# Side-chain replacements in a minibinder against a Skermanella DUF2218 protein

The target is a DUF2218 domain-containing protein from Skermanella, or possibly one domain of it. The site is a mostly helical surface that mixes aromatic and positively charged side chains.

Target sequence: MFTSVSHVATDKAERFMTQLCKHFAHKIPASSENGSGRIQFEAGTCLLESGPEFLTLRVEAGSDDQRTIVEDVVKSHLERFMWKEPAEITWNRG

Starting minibinder, 65 residues: GKSKAEILRELEEELREVLRELKELWPRFVRMLGGPQSPEEEAADERMHQEIADDMLRQLREDVQ

In silico complex, binder last:
Amino acid sequence: MFTSVSHVATDKAERFMTQLCKHFAHKIPASSENGSGRIQFEAGTCLLESGPEFLTLRVEAGSDDQRTIVEDVVKSHLERFMWKEPAEITWNRG
Amino acid sequence: GKSKAEILRELEEELREVLRELKELWPRFVRMLGGPQSPEEEAADERMHQEIADDMLRQLREDVQ
Repeated sequence: MFTSVSHVATDKAERFMTQLCKHFAHKIPASSENGSGRIQFEAGTCLLESGPEFLTLRVEAGSDDQRTIVEDVVKSHLERFMWKEPAEITWNRG
Repeated sequence: GKSKAEILRELEEELREVLRELKELWPRFVRMLGGPQSPEEEAADERMHQEIADDMLRQLREDVQ
């Protein structure tokens, strides 16, 4: 199991989590409820947790290549939703 | 100096560019799911992007109000 974690600084974590999950839900299983979220890519899973100062992302995949795919798809879309209040999205790989 | 109305108009233009970028990213993601899309699936994607555009523009206008 290959994992990555990002702590994305924002005071609007639940808003961005909801937007991101709703966006992907058009094509793949994705949802958020009670401050937590989940996006089920074919390549792996992204788990989301909203807090008062961070949106925390955790990527889980079966290979390093699959982990990179999920990281890139999540980061590229989240950056655009955060266009007005950009934050650094960097991955700490396990 | 810029007026408040001009600043809002410029923010709306920036948001429209961001929305265009989201629309360009989506086909790359969809191709990773495999197989060509039907016309019905393409139409559903266009409706999704219109919904995102409406939601984000509304949020921007509320935020700057």

The binder's first helix runs from target W83 and R80 to F24, I28 and F41, while its second meets target H23, H26, K27, F81 and R15, among others. All structures and binding effects described here come from computation, not measurement. Each mutant makes two replacements in the best design so far, so its outcome belongs to the pair.

(1) F29→E and L33→Y alter the end of the first helix, where both original residues touch target K27 and I28, and F29 also meets target F24 and F41. The mutant is predicted to bind worse. E29 hydrogen-bonds to target H23 and H77, and Y33 reaches target F41. These gains probably do not repay the cost of putting a charge where a ring covered a hydrophobic patch.

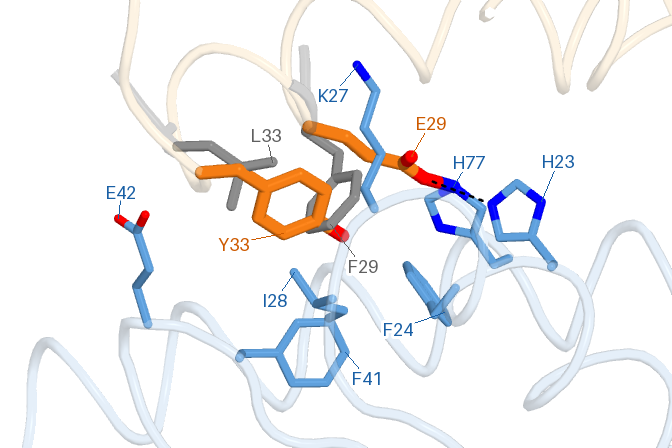
F29→E and L33→Y, with old side chains gray, new ones orange, and target residues including H23, F24, F41 and H77 blue. In every panel, a dashed line is a polar contact in that particular model; only those that persist from model to model count as bonds in the text.

(2) E21→W replaces a glutamate paired with target R80, and M48→H a methionine lying against target H23 and H26. Predicted binding is far worse. H48 hydrogen-bonds to target H23, while W21 rests on target R80 without balancing its charge. Loss of that salt bridge is a plausible cause.

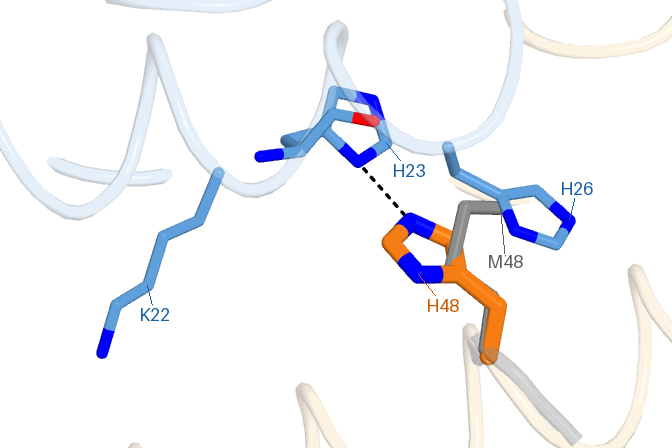
M48→H beside target K22, H23 and H26.

(3) L15→P and L22→A change two first-helix leucines that contact target W83 and R80, respectively. The pair is predicted to be severely damaging. No reliable bound arrangement emerges, so contacts cannot be compared. Proline probably disrupts the helix, and alanine may leave a gap in the interface.

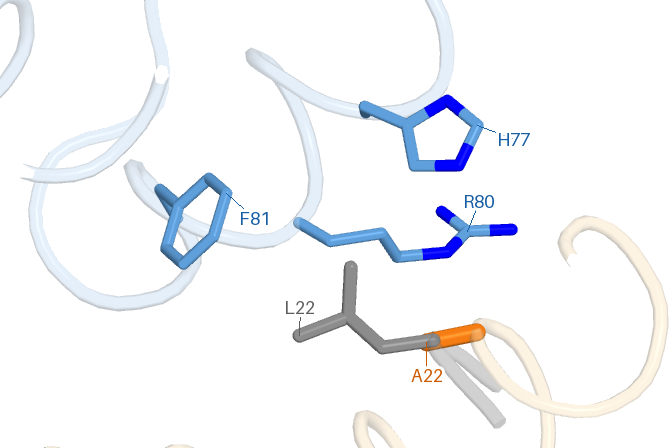
L22→A with target H77, R80 and F81.

(4) V18→F replaces a valine against target R80 and W83, and D45→W an aspartate that forms a salt bridge with target K27. Together they are expected to hurt greatly. F18 adds target F81 and W45 hydrogen-bonds to target H26, but the bridge disappears, and binder L11, L22 and W26 each lose a contact. The large rings may displace their neighbors.

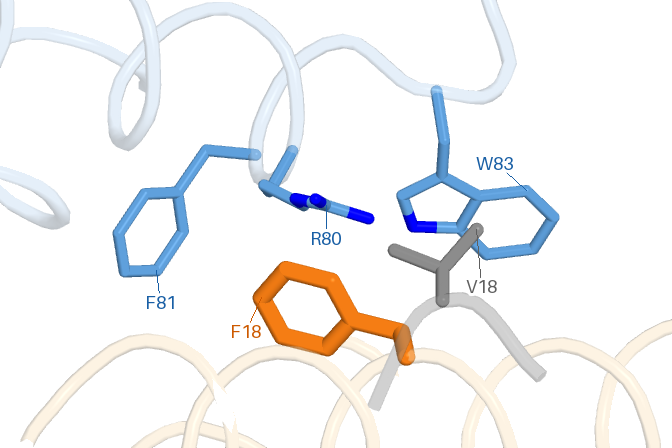
V18→F among target R80, F81 and W83.

(5) L33→R changes the leucine on target K27 and I28, while M56→I changes the methionine on target F81. This mutant is predicted to bind much worse. I56 keeps its partner, but R33 leaves target I28 and sits close to the positive charge of target K27, making repulsion a likely contributor.

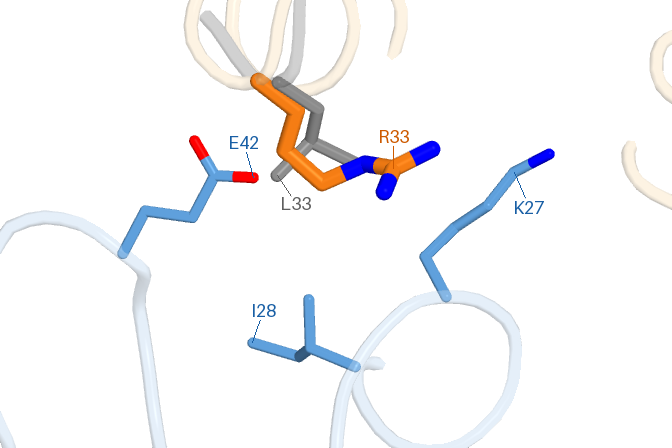
L33→R near target K27, I28 and E42.

(6) L33→Y, again at the contact with target K27 and I28, accompanies D63→Q, at a salt bridge to target R15. The combination is predicted to be damaging. Y33 shifts to target F41 and E42, and Q63 hydrogen-bonds to target K84. Target R15 loses both its bridge and its contact with binder Q59, which may loosen the end of the second helix.

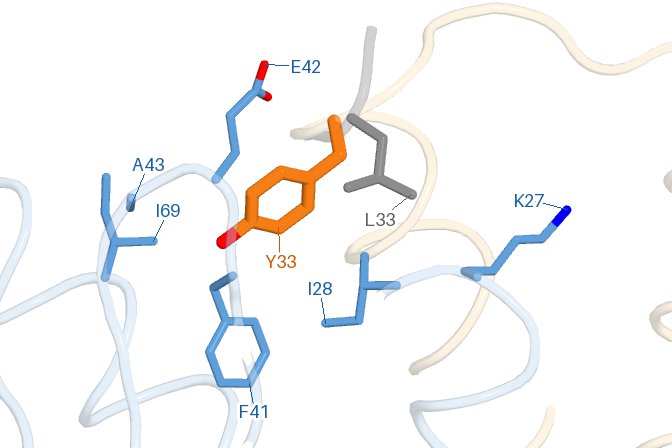
L33→Y with target K27, I28, F41 and E42.

(7) V18→Q acts at the contact with target R80 and W83, and F29→I at the contact with target F24, K27, I28 and F41. The pair is predicted to be tolerated, with binding about unchanged, and is not carried forward. Q18 hydrogen-bonds to target R80 and still touches W83, while I29 settles against target F24, V73 and H77. Another hydrophobic residue can apparently stand in for the ring, although the two effects could be cancelling.

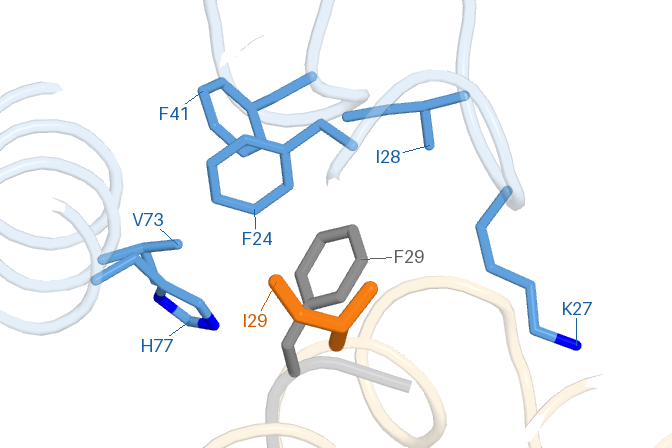
F29→I amid target F24, I28, F41, V73 and H77.

(8) V18→Y and E21→L replace the valine touching target R80 and W83 and the glutamate paired with that same arginine. Binding is predicted to be far worse. Y18 keeps both partners, but L21 only grazes target R80. As in mutant 2, losing the acid at position 21 accompanies a large decline, though tyrosine's bulk may also contribute.

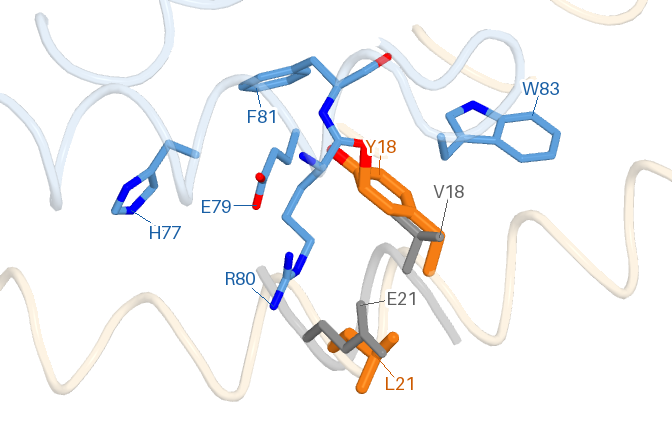
V18→Y and E21→L beside target R80, F81 and W83.

(9) D55→E lengthens a second-helix acid with no consistent target contact, and Q59→N shortens an amide resting on target R15. The mutant is predicted to bind better and becomes the best design so far. E55 forms a salt bridge with target K22, and N59 stays on target R15. The extra methylene probably brings the acid within easier reach of the lysine. Both replacements are carried forward.

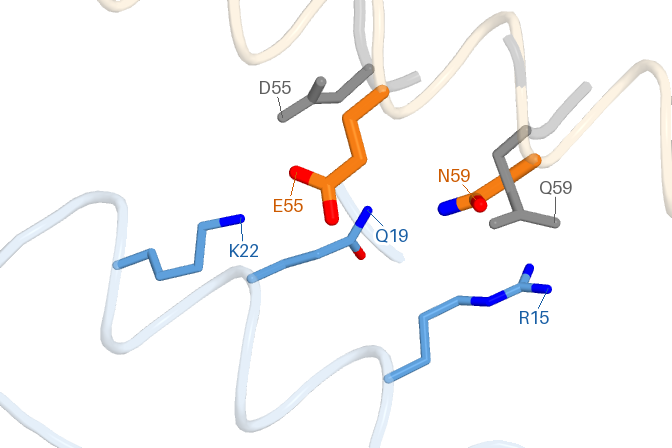
D55→E and Q59→N with target R15, Q19 and K22.

(10) D45→S replaces the acid paired with target K27, and L60→F the leucine against target W83 and K84. These replacements are expected to hurt substantially. F60 retains both neighbors, whereas S45 makes no lasting target contact. The missing salt bridge, a loss shared with mutant 4, is a likely cause, but a cost from the larger ring cannot be excluded.

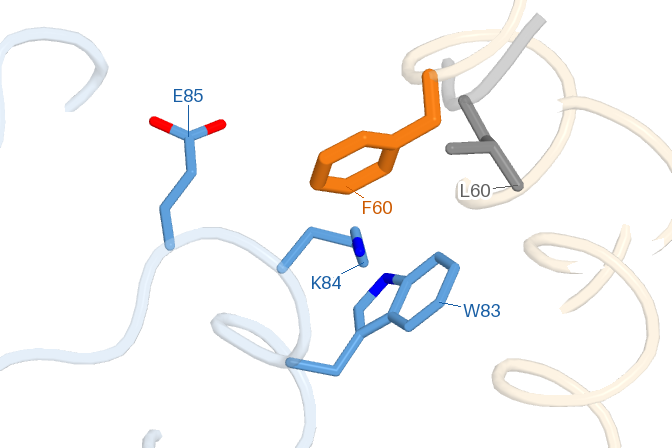
L60→F next to target W83, K84 and E85.

(11) V18→A trims the side chain on target R80 and W83, and M48→Y enlarges the one on target H23 and H26. The result is predicted to bind worse. Y48 hydrogen-bonds to target H23 and the backbone of target K22, while A18 keeps only target W83. Alanine may be too short to cover the arginine, and binder W26 also loses its contact with target F24.

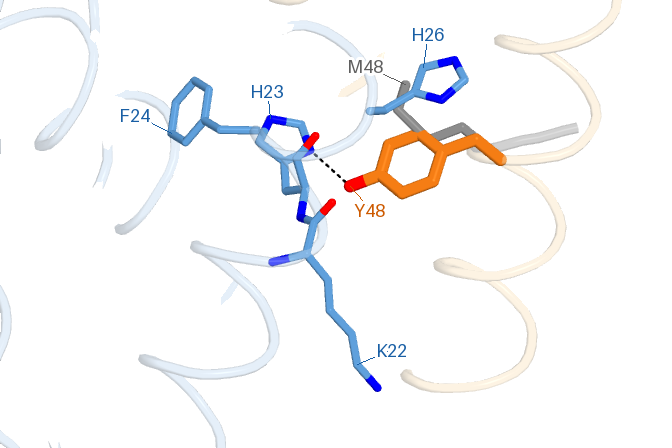
M48→Y alongside target K22, H23, F24 and H26.

(12) E55→Q neutralizes the partner of target K22, and N59→V replaces the amide on target R15. The pair is predicted to be damaging. Q55 has no stable target contact, V59 scarcely reaches the arginine, and binder D63 switches its bridge from target R15 to K84. Because glutamine matches glutamate in length, the lost lysine contact suggests that position 55 needs charge as well as reach.

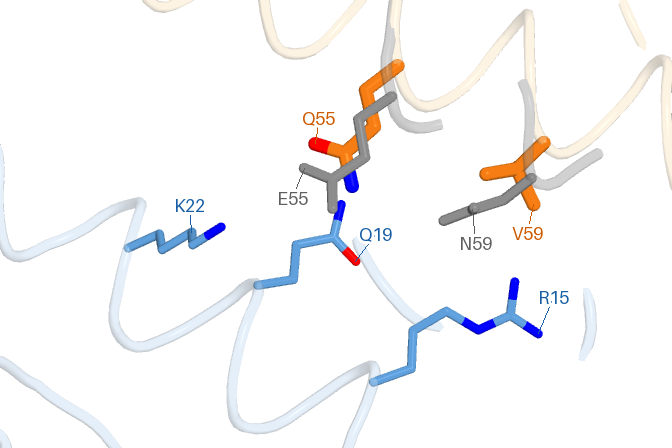
E55→Q and N59→V with target R15, Q19 and K22.

(13) L33→Y changes a leucine now touching only target K27, and I52→Q an isoleucine on target H23. Worse binding is predicted. Q52 hydrogen-bonds to target H23 and touches F81, while Y33 turns to target E42. All three mutants containing Y33 decline, which points to the tyrosine without isolating it.

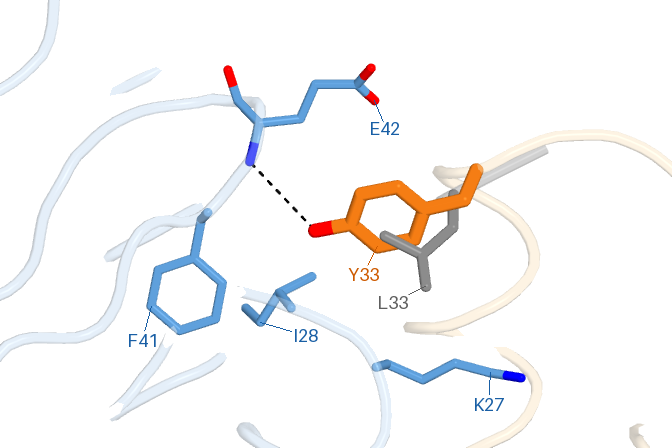
L33→Y near target K27, I28, F41 and E42.

(14) L22→F and L25→M replace two leucines on target R80, the second of which also meets target S76 and H77. The changes are expected to hurt. M25 preserves its partners, and F22 adds target H23, H77 and F81. The contacts do not explain the decline, although crowding at the center of the interface is possible.

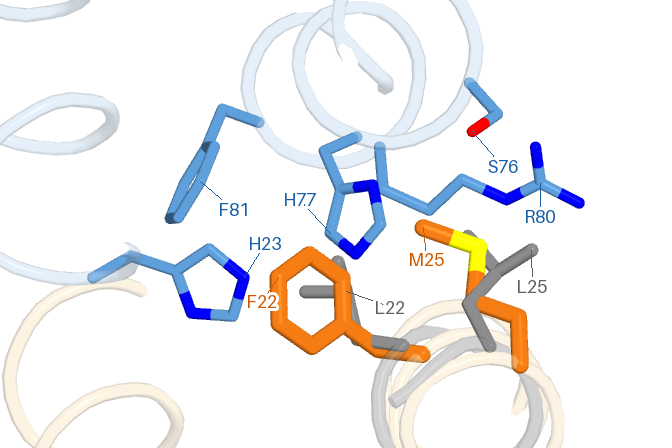
L22→F and L25→M facing target H23, S76, H77, R80 and F81.

(15) W26→Y replaces the tryptophan spanning target H23, F24 and K27, and L60→F again alters the contact with target W83 and K84. The mutant is predicted to bind far worse. Y26 no longer reaches target F24, F60 loses target W83, and binder L25 leaves target R80. Poorer packing at both aromatic patches probably accounts for the drop.

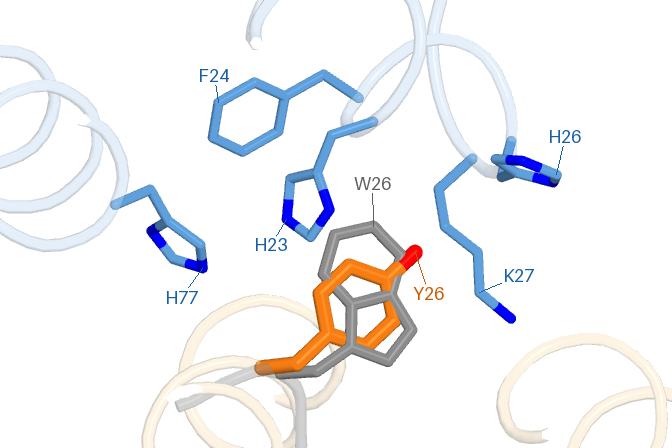
W26→Y among target H23, F24, H26, K27 and H77.

(16) P27→R replaces a first-helix proline with no consistent target contact, and I52→T the isoleucine on target H23. The pair is predicted to be advantageous, and both replacements enter the best design so far. T52 hydrogen-bonds to target H23 and touches F81, binder L22 gains target H77 and F81, and R27 has no steady partner. Q52 made the same contacts as T52 in mutant 13, so they do not guarantee a gain. Threonine's compact shape may suit the space, or removing proline may steady the helix.

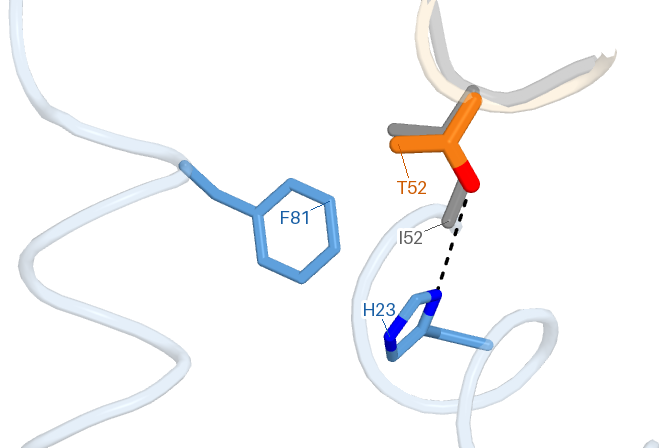
I52→T beside target H23 and F81.

(17) M48→A shortens the residue on target H23 and H26, and L57→F enlarges one without a regular target contact. Predicted binding is essentially unchanged, and neither replacement is kept. A48 still touches target H26, F57 finds no partner, and binder T52 now rests against target H23, perhaps compensating for the missing methionine.

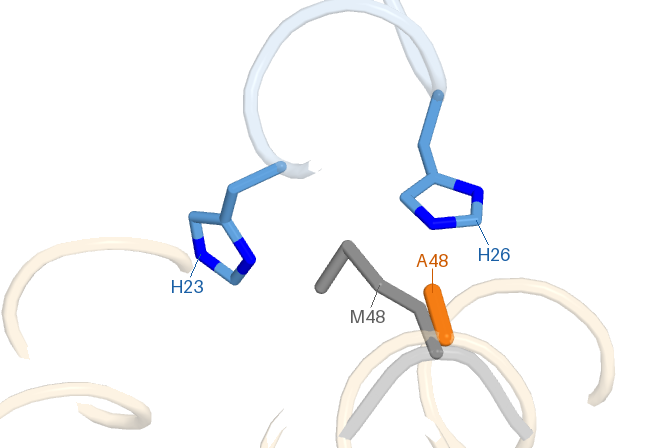
M48→A with target H23 and H26.

(18) E14→Q and L15→K alter two residues that lie against target W83. This mutant is predicted to bind worse. Both new side chains keep that contact, while binder M56 moves from target F81 to W83. The contacts offer little explanation, but removing an acid and adding a base may be unfavorable near target R80 and K84.

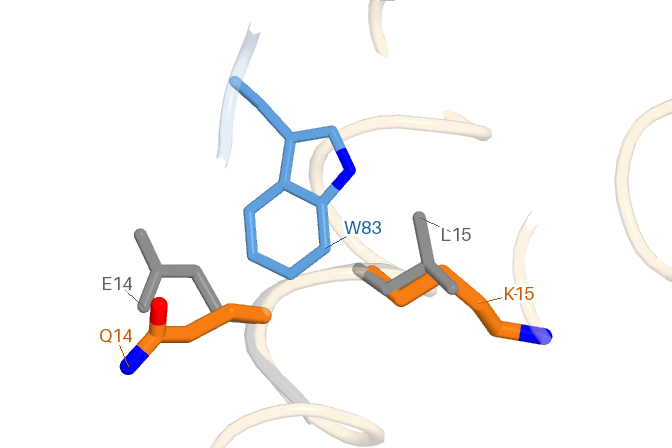
E14→Q and L15→K beside target W83.

(19) F29→Y adds a hydroxyl to the ring on target F24, I28 and F41, and N59→S shortens the residue on target R15. The combination is expected to hurt. Y29 exchanges target I28 for V73, S59 only brushes target R15 and K84, and binder E55 loses target Q19. The hydroxyl may fit the hydrophobic patch poorly, and serine may be too short to hold the arginine.

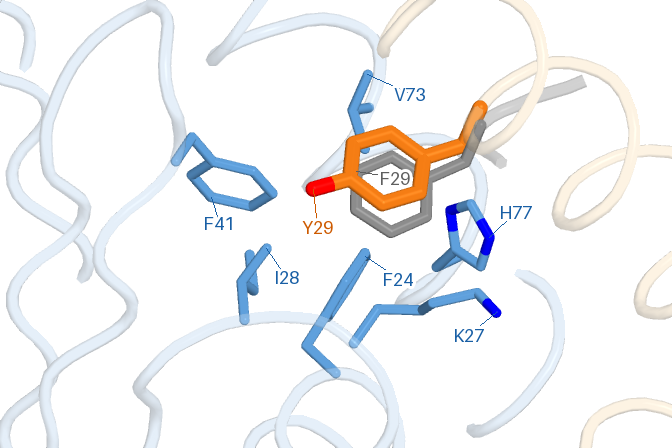
F29→Y amid target F24, I28, F41 and V73.

The best design overall is mutant 16, which carries P27→R, I52→T, D55→E and Q59→N. It is predicted to bind far better than the starting design, and its interface is modelled with confidence.

Final sequence: GKSKAEILRELEEELREVLRELKELWRRFVRMLGGPQSPEEEAADERMHQETADEMLRNLREDVQ

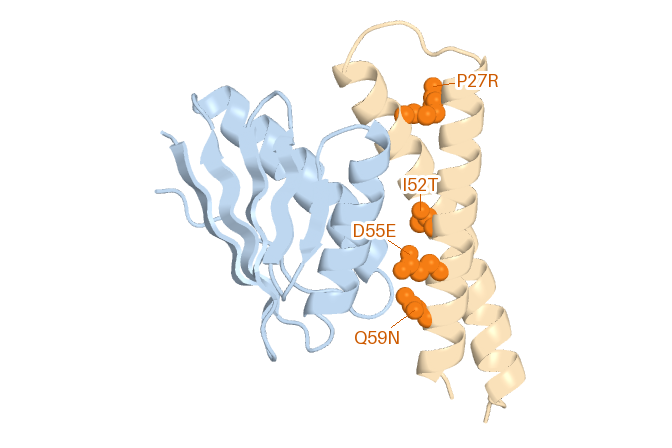
The final complex, with the target pale blue, the binder pale orange, and side chains that differ from the start as orange spheres.

For this target, the predictions favor a hydrophobic binder face bordered by acids. Binder E21, D45, E55 and D63 pair with target R80, K27, K22 and R15, respectively, and every mutant that removes one of these acids is predicted to bind worse. Binder L11, L15, V18 and L60 surround target W83, binder L22 and L25 cover target H77 and R80, and binder W26, F29 and L33 occupy the patch around target F24 and I28. The favored combination also has threonine at position 52, hydrogen-bonded to target H23, an amide at 59, and arginine in place of the helical proline at 27. Glutamine at 18 with isoleucine at 29 appears tolerated, as does alanine at 48.

Although no replacement is tested alone, the predictions argue against proline at binder position 15, positive charge at 15 or 33, polar groups at 29, a smaller ring at 26, and aromatic residues at 18, 22, 33 or 60. They favor preserving the charge pairs and close hydrophobic fit over adding contacts with larger side chains.